# Designing a nanobody against an MmcQ/YjbR family DNA-binding protein

## The starting design and how it sits

The target is an MmcQ/YjbR family DNA-binding protein from the Terrabacteria group, possibly one domain of a longer chain. The binder is a nanobody of 125 residues, numbered sequentially along the chain rather than by an antibody scheme. The structures are models, and whether each change helps or hurts binding is likewise a computed prediction that no experiment has checked.

Target sequence: MGADTAAADVPALLERVRAECLALPEATERLSHGSPSFFVRKMFLTWVDDHHGDGNTGFWCAAPPGAQTALLAEDPERFFHPPYVGGRGWLGVRLVLASGRAPDWDEITELIEDAYRTVAPAKLVRALDER

Starting nanobody sequence: DVQLVESGGGLVQPGGSLRLSCAASGRSFKYRGYGWFRQAPGKAREFVVAIDRSDNTEDAVSLEGRFTISRDNAKNTVYLQINSLRPEDTAVYYCASARSILIEDFSLVDNYLYWGQGTLVTVSS

In silico complex, binder last:
Amino acid sequence: MGADTAAADVPALLERVRAECLALPEATERLSHGSPSFFVRKMFLTWVDDHHGDGNTGFWCAAPPGAQTALLAEDPERFFHPPYVGGRGWLGVRLVLASGRAPDWDEITELIEDAYRTVAPAKLVRALDER
Amino acid sequence: DVQLVESGGGLVQPGGSLRLSCAASGRSFKYRGYGWFRQAPGKAREFVVAIDRSDNTEDAVSLEGRFTISRDNAKNTVYLQINSLRPEDTAVYYCASARSILIEDFSLVDNYLYWGQGTLVTVSS
Repeated sequence: MGADTAAADVPALLERVRAECLALPEATERLSHGSPSFFVRKMFLTWVDDHHGDGNTGFWCAAPPGAQTALLAEDPERFFHPPYVGGRGWLGVRLVLASGRAPDWDEITELIEDAYRTVAPAKLVRALDER
Repeated sequence: DVQLVESGGGLVQPGGSLRLSCAASGRSFKYRGYGWFRQAPGKAREFVVAIDRSDNTEDAVSLEGRFTISRDNAKNTVYLQINSLRPEDTAVYYCASARSILIEDFSLVDNYLYWGQGTLVTVSS
């Protein structure tokens, strides 16, 4: 296990995702099927931790057309087709990787913002983009 | 917020070459694509060339391969190499950052979110 023998700090990962989601204009949080989930009128991201025993810790998020397919091909360790919403093009994102790679938070911020842009009304997308 | 600053424009002779730079700041550079567009006096802004997050490139067919995009993630910089310059290449050249992590059509202005101020290239006639 080398230098990465400590268990991932899952509460810290969730807290960071939560903070980034809630920083977006008019974003709210509520539970959906027991999981922290984030909305701008509609859900754009839901936290997942070992959903039905699948071993994934991270989130499912809305994604622009074609992004699911492209990102899965690019890095199947980090990205996956989530259940239920995957048929609508949503993206699964793993934050705890078997390889021990740490999350790339700059990329994750971009993914969260794109998820928001996919769902939010145009006025709010403009408010985000003009910040 | 992403800020883009183009540089390297100027006056050049026909047949010459020029390299434009686009310095990006504010946020993550490597996770999005970038495009170069140009606008000649009295014309609409037109697509020149783009590069996606995986370094795949696409150029406007009408420009006959004379325009090449590249990027340097360590310097947060996108480049445009222009070869075999012609008077009709005279225009303001703009660097643009993709609206999302994936661009479906690189040629559409609406698929880009952040734009630089532009840099003028003048090719003597």

The nanobody sits on a strongly acidic, largely helical face of the target. Three arginines meet that acid: R27 and R32 in CDR1 form salt bridges with target E110, R27 also reaching E113 and R32 reaching D114, while R53 in CDR2 bridges target E74 and E107. Target R117 is the exception on this face, a positive charge close to R27 and R32. Y31 hydrogen-bonds to target D104 and lies against D106 and E107.

CDR3 supplies most of the greasy contact. I101 rests on target L111, L102 on A67 and A70, and L113 on D129, while S100 and E104 touch the prolines P64 and P65. The backbone of I101 also hydrogen-bonds to target D114.

## Step 1: Y31R

The first change replaces the CDR1 tyrosine Y31, with its hydrogen bond to target D104 and its contacts with D106 and E107, by arginine. The variant scores level with the parent sequence, which stays as it is. R31 forms a salt bridge with D104 and still touches E107, but contact with D106 is gone, and R32 nearby loses its salt bridge with D114. A likely reading is that the new charge pairing is offset by what is lost around it.

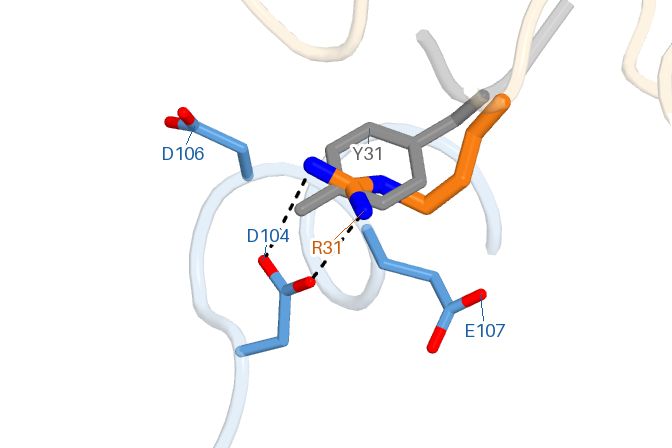
Y31R in close-up, with the old side chain in gray, the new one in orange and target residues D104, D106 and E107 in blue. These views use one predicted model apiece and draw its polar contacts as dashes; a bond that most other predictions lack is treated as absent in the text.

## Step 2: S54D

S54, in CDR2, has only marginal contact with target E74 in the parent sequence. Changing it to aspartate leaves predicted affinity about the same, so serine is kept. D54 now places a negative charge near the negative E74. Some penalty from repulsion would be reasonable to expect, but none shows clearly, perhaps because the contact is so slight to begin with.

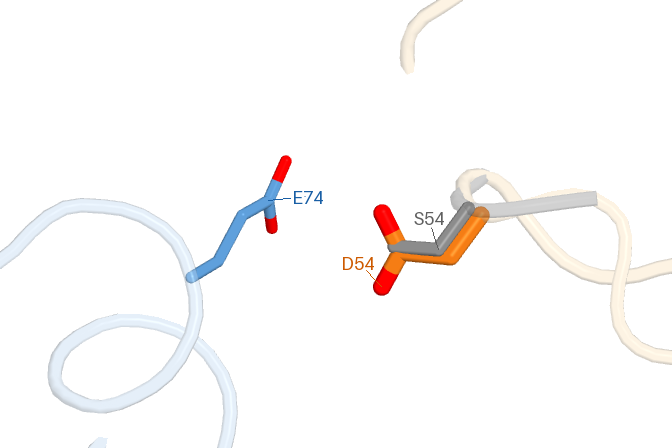
S54D in close-up, with target residue E74.

## Step 3: Y114E

Y114 lies near the end of CDR3, at the edge of the interface, where it just reaches target D129. The change to glutamate is predicted to diminish binding, and the parent sequence stands. The model no longer places the complex with confidence, so there are no new contacts to interpret. A plausible cause is that an aromatic ring gives way to a negative charge close to an acidic target residue.

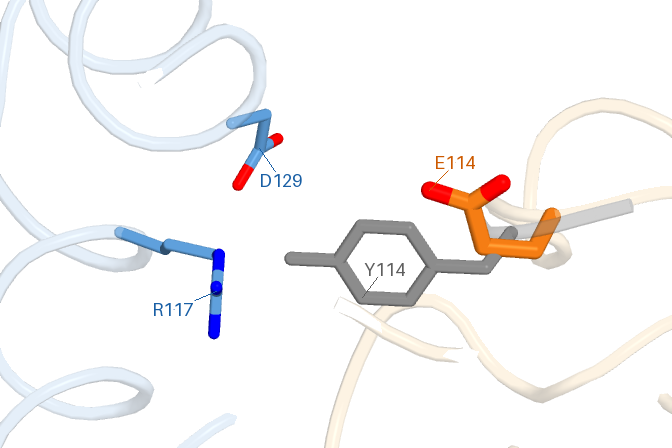
Y114E in close-up, with target residues R117 and D129.

## Step 4: S100F

S100, in CDR3, is a small side chain resting on target P64. Phenylalanine in its place scores above the parent sequence, and S100F is carried forward. F100 keeps P64 and extends to D114 and R117. Elsewhere, S54 now hydrogen-bonds to target E74, and I101 adds contact with E110. The larger aromatic side chain probably helps by covering more of the target surface than serine can.

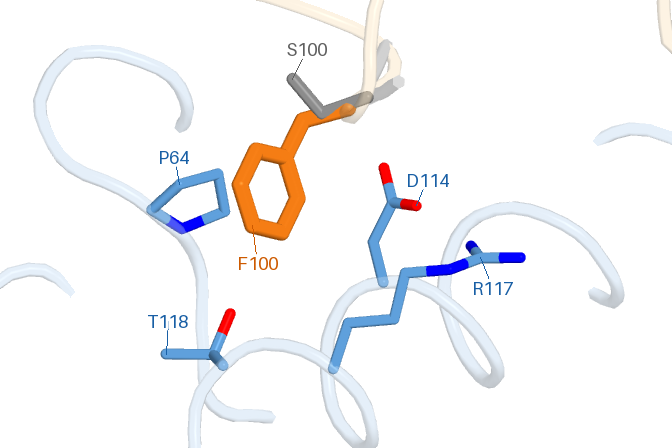
S100F in close-up, with target residues P64, D114, R117 and T118.

## Step 5: F100T

The next change returns to the same position, now F100, which touches target P64, D114 and R117. With threonine there, predicted affinity is lower than for the parent sequence, so phenylalanine stays. T100 still meets P64 and D114 but no longer reaches R117. The simplest inference is that threonine is too small to cover the same surface.

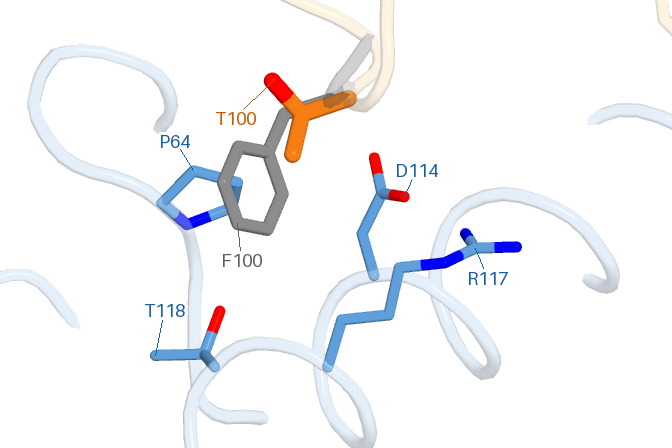
F100T in close-up, with target residues P64, D114, R117 and T118.

## Step 6: R53K

R53 is the CDR2 arginine that bridges two acidic target residues, E74 and E107. Lysine keeps the positive charge, yet the variant is far inferior by the score, and R53 is retained. The model loses its confident placement of the complex, leaving no reliable contacts to compare. Since the charge is unchanged, the likely difference is arginine's larger, flat charged group, which is better suited to engaging two acids at once.

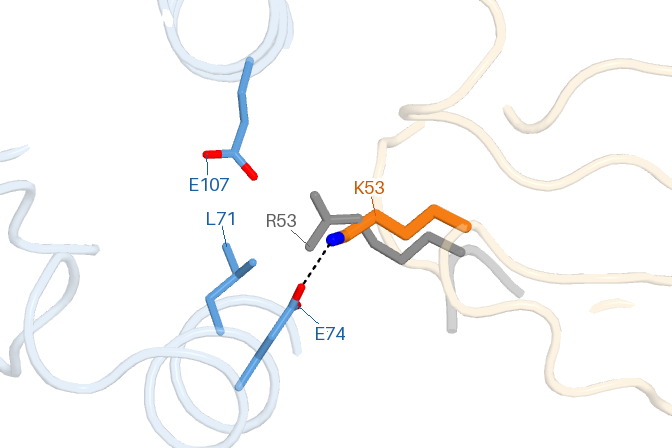
R53K in close-up, with target residues L71, E74 and E107.

## Step 7: R27K

The same swap is tried in CDR1 at R27, which forms salt bridges with target E110 and E113. This time the variant scores about even with the parent sequence, and arginine is kept. In the model, K27 gives up both salt bridges and has only a light contact with D106. The contacts alone would suggest a loss; one possible explanation for the even result is that a positive charge still sits near an acidic surface.

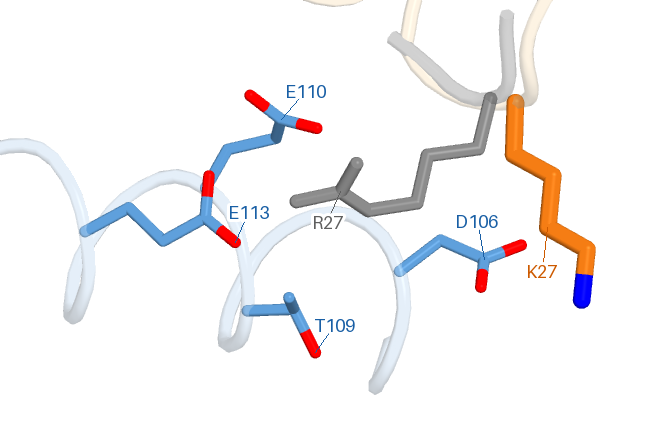
R27K in close-up, with target residues D106, T109, E110 and E113.

## Step 8: F100E

Position 100 comes up again, with F100 still covering target P64, D114 and R117. Glutamate here is predicted to diminish binding severely, and the parent sequence is unchanged. No dependable placement of the complex emerges, so the new side chain's contacts cannot be read. R117 might have welcomed a negative charge, but D114 would not, and the aromatic surface is lost as well; that balance may explain the drop.

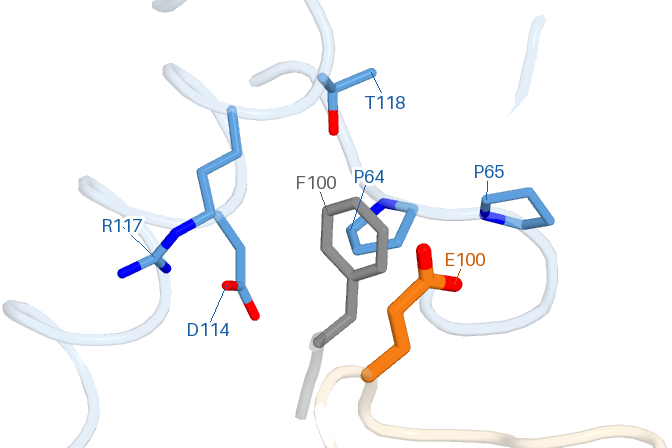
F100E in close-up, with target residues P64, P65, D114, R117 and T118.

## Step 9: R27Y

R27, with its salt bridges to target E110 and E113, is now changed to tyrosine. The variant scores below the parent sequence, and arginine stays. Y27 lies against D106 and T109, so it does touch the target, but neither salt bridge remains. Loss of the positive charge beside so many acids is the probable reason, which also fits lysine holding level at this position.

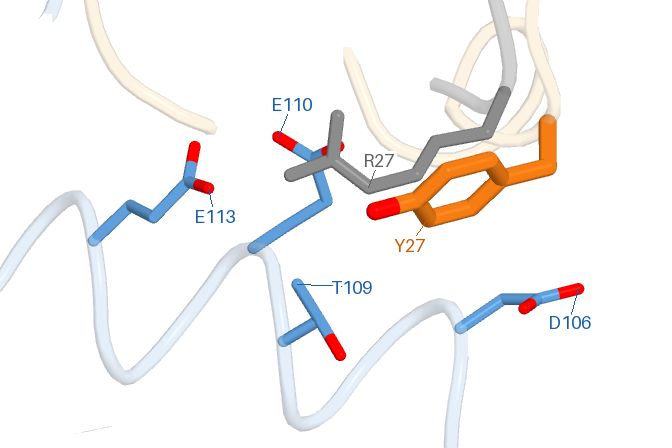
R27Y in close-up, with target residues D106, T109, E110 and E113.

## Step 10: L113H

L113, late in CDR3, lies against target D129. When it becomes histidine, predicted affinity is lower, and leucine remains in the parent sequence. H113 keeps no steady contact with the target, and I101 also loses its contact with E110. Histidine is more polar than leucine, and it probably fails to replace the greasy surface that leucine offers here.

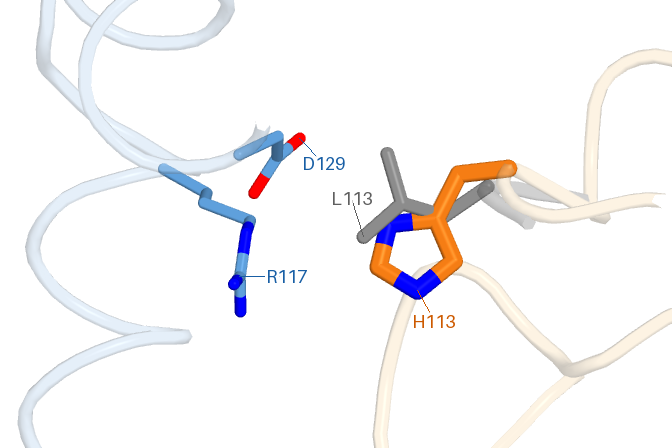
L113H in close-up, with target residues R117 and D129.

## Step 11: R32K

R32, in CDR1, forms salt bridges with target E110 and D114, despite lying close to the like-charged R117. The lysine variant is inferior by the score, so the arginine is retained. K32 holds the salt bridge with E110 but loses the one with D114. As at R53, arginine's broader charged group probably serves two acids better than lysine's single amine.

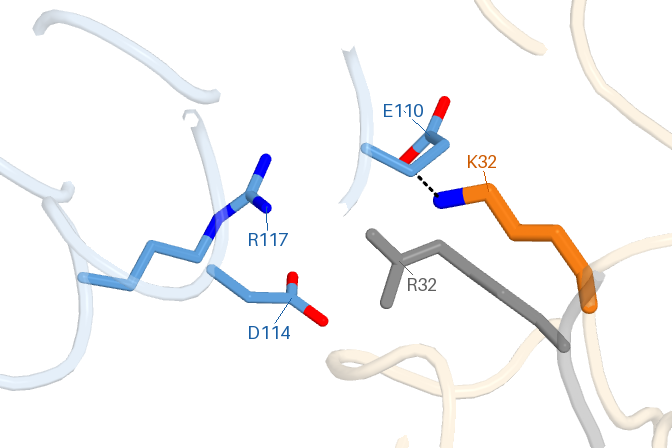
R32K in close-up, with target residues E110, D114 and R117.

## Step 12: F100W

Here F100, seated on target P64, D114 and R117, is exchanged for the larger aromatic tryptophan. The change is predicted to weaken binding, and phenylalanine holds its place. W100 keeps all three contacts and even adds T118. More contact therefore does not bring a better score; tryptophan's extra bulk may fit less comfortably, though the contacts themselves do not show a clash.

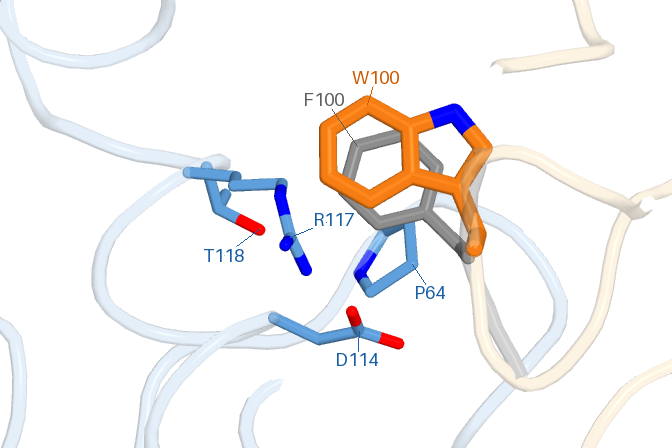
F100W in close-up, with target residues P64, D114, R117 and T118.

## Step 13: F100Q

Glutamine is the next replacement for F100 and its contacts with target P64, D114 and R117. It scores below the parent sequence, which again keeps phenylalanine. Q100 touches the same three residues, so the contact list does not account for the loss. The likely difference is in character: a polar, flexible chain stands where an aromatic ring was.

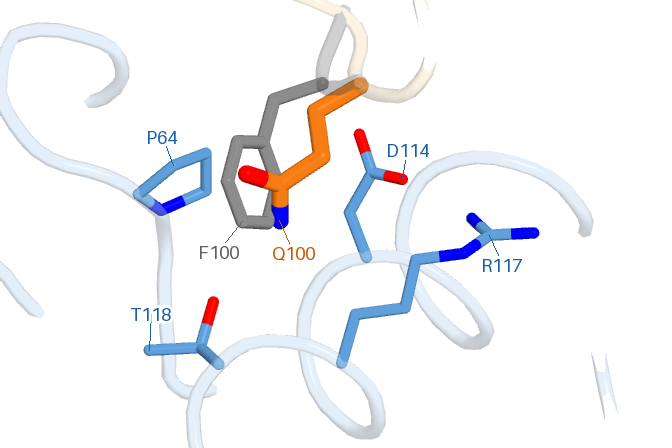
F100Q in close-up, with target residues P64, D114, R117 and T118.

## Step 14: I101L

I101 sits in CDR3 against target E110 and L111, while its backbone hydrogen-bonds to D114. Changing it to leucine is predicted to boost binding, and I101L joins the parent sequence. L101 makes the same contacts, backbone hydrogen bond included. The two side chains are equally greasy and differ only in branching, so a slightly better fit is possible, but the contacts do not reveal it.

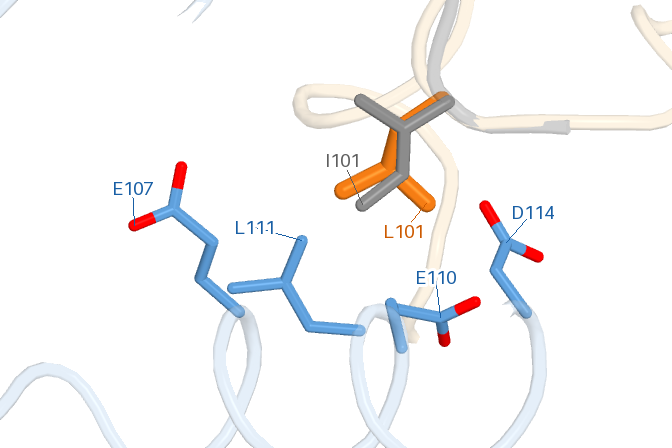
I101L in close-up, with target residues E107, E110, L111 and D114.

## Step 15: L102I

The neighboring L102 rests on target A67, A70 and L71, a greasy patch. Here the exchange runs the other way, from leucine to isoleucine, and the variant is superior by the score; L102I is carried forward. I102 touches the same three residues. Again the shape of the side chain is the only evident difference, and the contacts leave the gain unexplained.

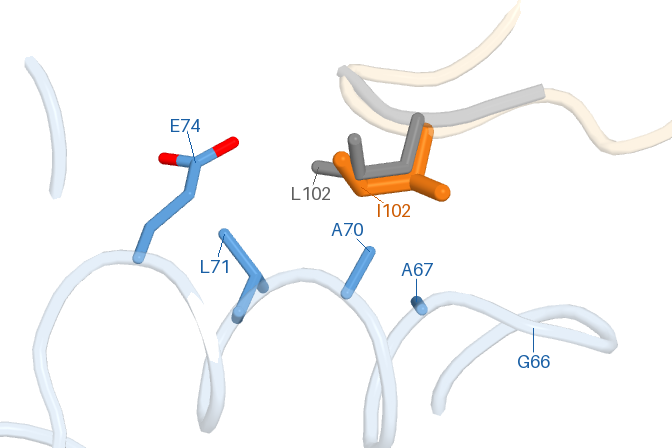
L102I in close-up, with target residues G66, A67, A70, L71 and E74.

## Step 16: D110E

D110 belongs to CDR3 but has no steady contact with the target. Lengthening it to glutamate leaves the score about where it was, and aspartate is kept. E110 of the binder, not to be confused with the target's E110, makes no steady contact either. With the charge conserved and the target out of reach, little change is unsurprising.

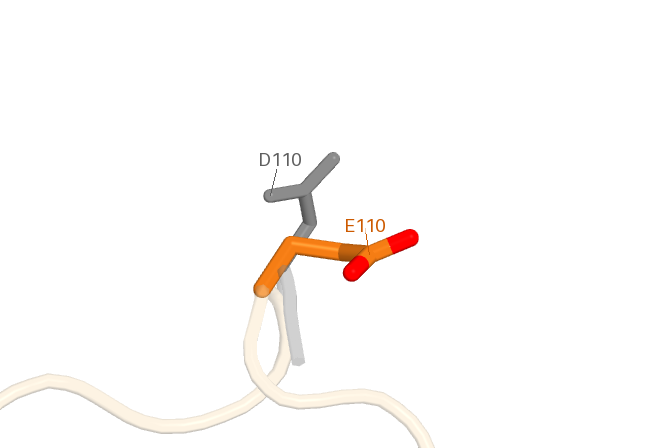
D110E in close-up, with no target residue near enough to be drawn.

## The final design

The best design carries three changes from the start, S100F, I101L and L102I, and its predicted affinity is far higher than that of the starting nanobody.

Final nanobody sequence: DVQLVESGGGLVQPGGSLRLSCAASGRSFKYRGYGWFRQAPGKAREFVVAIDRSDNTEDAVSLEGRFTISRDNAKNTVYLQINSLRPEDTAVYYCASARFLIIEDFSLVDNYLYWGQGTLVTVSS

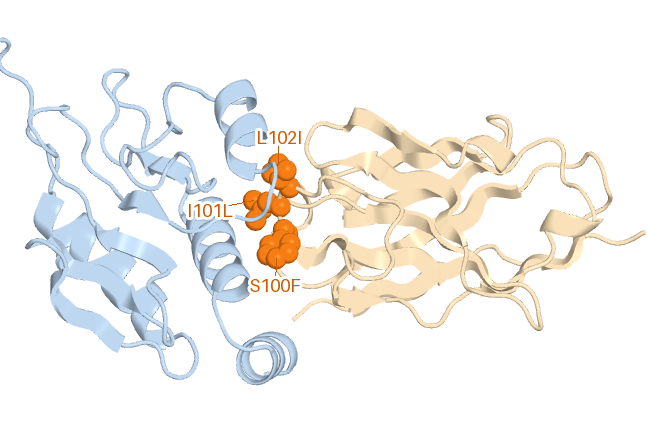
The whole final complex, with the target in pale blue, the nanobody in pale orange and the changed side chains as orange spheres.

## What this target wants from a binder

The predictions favor positive charge against the acidic helices. Arginine is the clear preference at 32 and especially at 53, where each bridges two acids and lysine scores lower. Position 27 is more tolerant: lysine holds level, while uncharged tyrosine loses ground.

In CDR3 they favor greasy side chains of the right shape. Position 100 does best with phenylalanine; serine, threonine, glutamine and tryptophan all score lower, and glutamate is much worse. Leucine at 101 and isoleucine at 102 are preferred over the reverse arrangement, for reasons the contacts do not show. Leucine at 113 is favored over histidine, and tyrosine at 114, which in the final model hydrogen-bonds to the backbone of target D129, over glutamate.

Negative charge is best avoided at 100 and 114. At 54 it makes little difference, as does arginine in place of tyrosine at 31. The broader caution is that counting contacts is not enough: tryptophan at 100 gains one and still scores lower, while the changes at 101 and 102 gain none and score higher.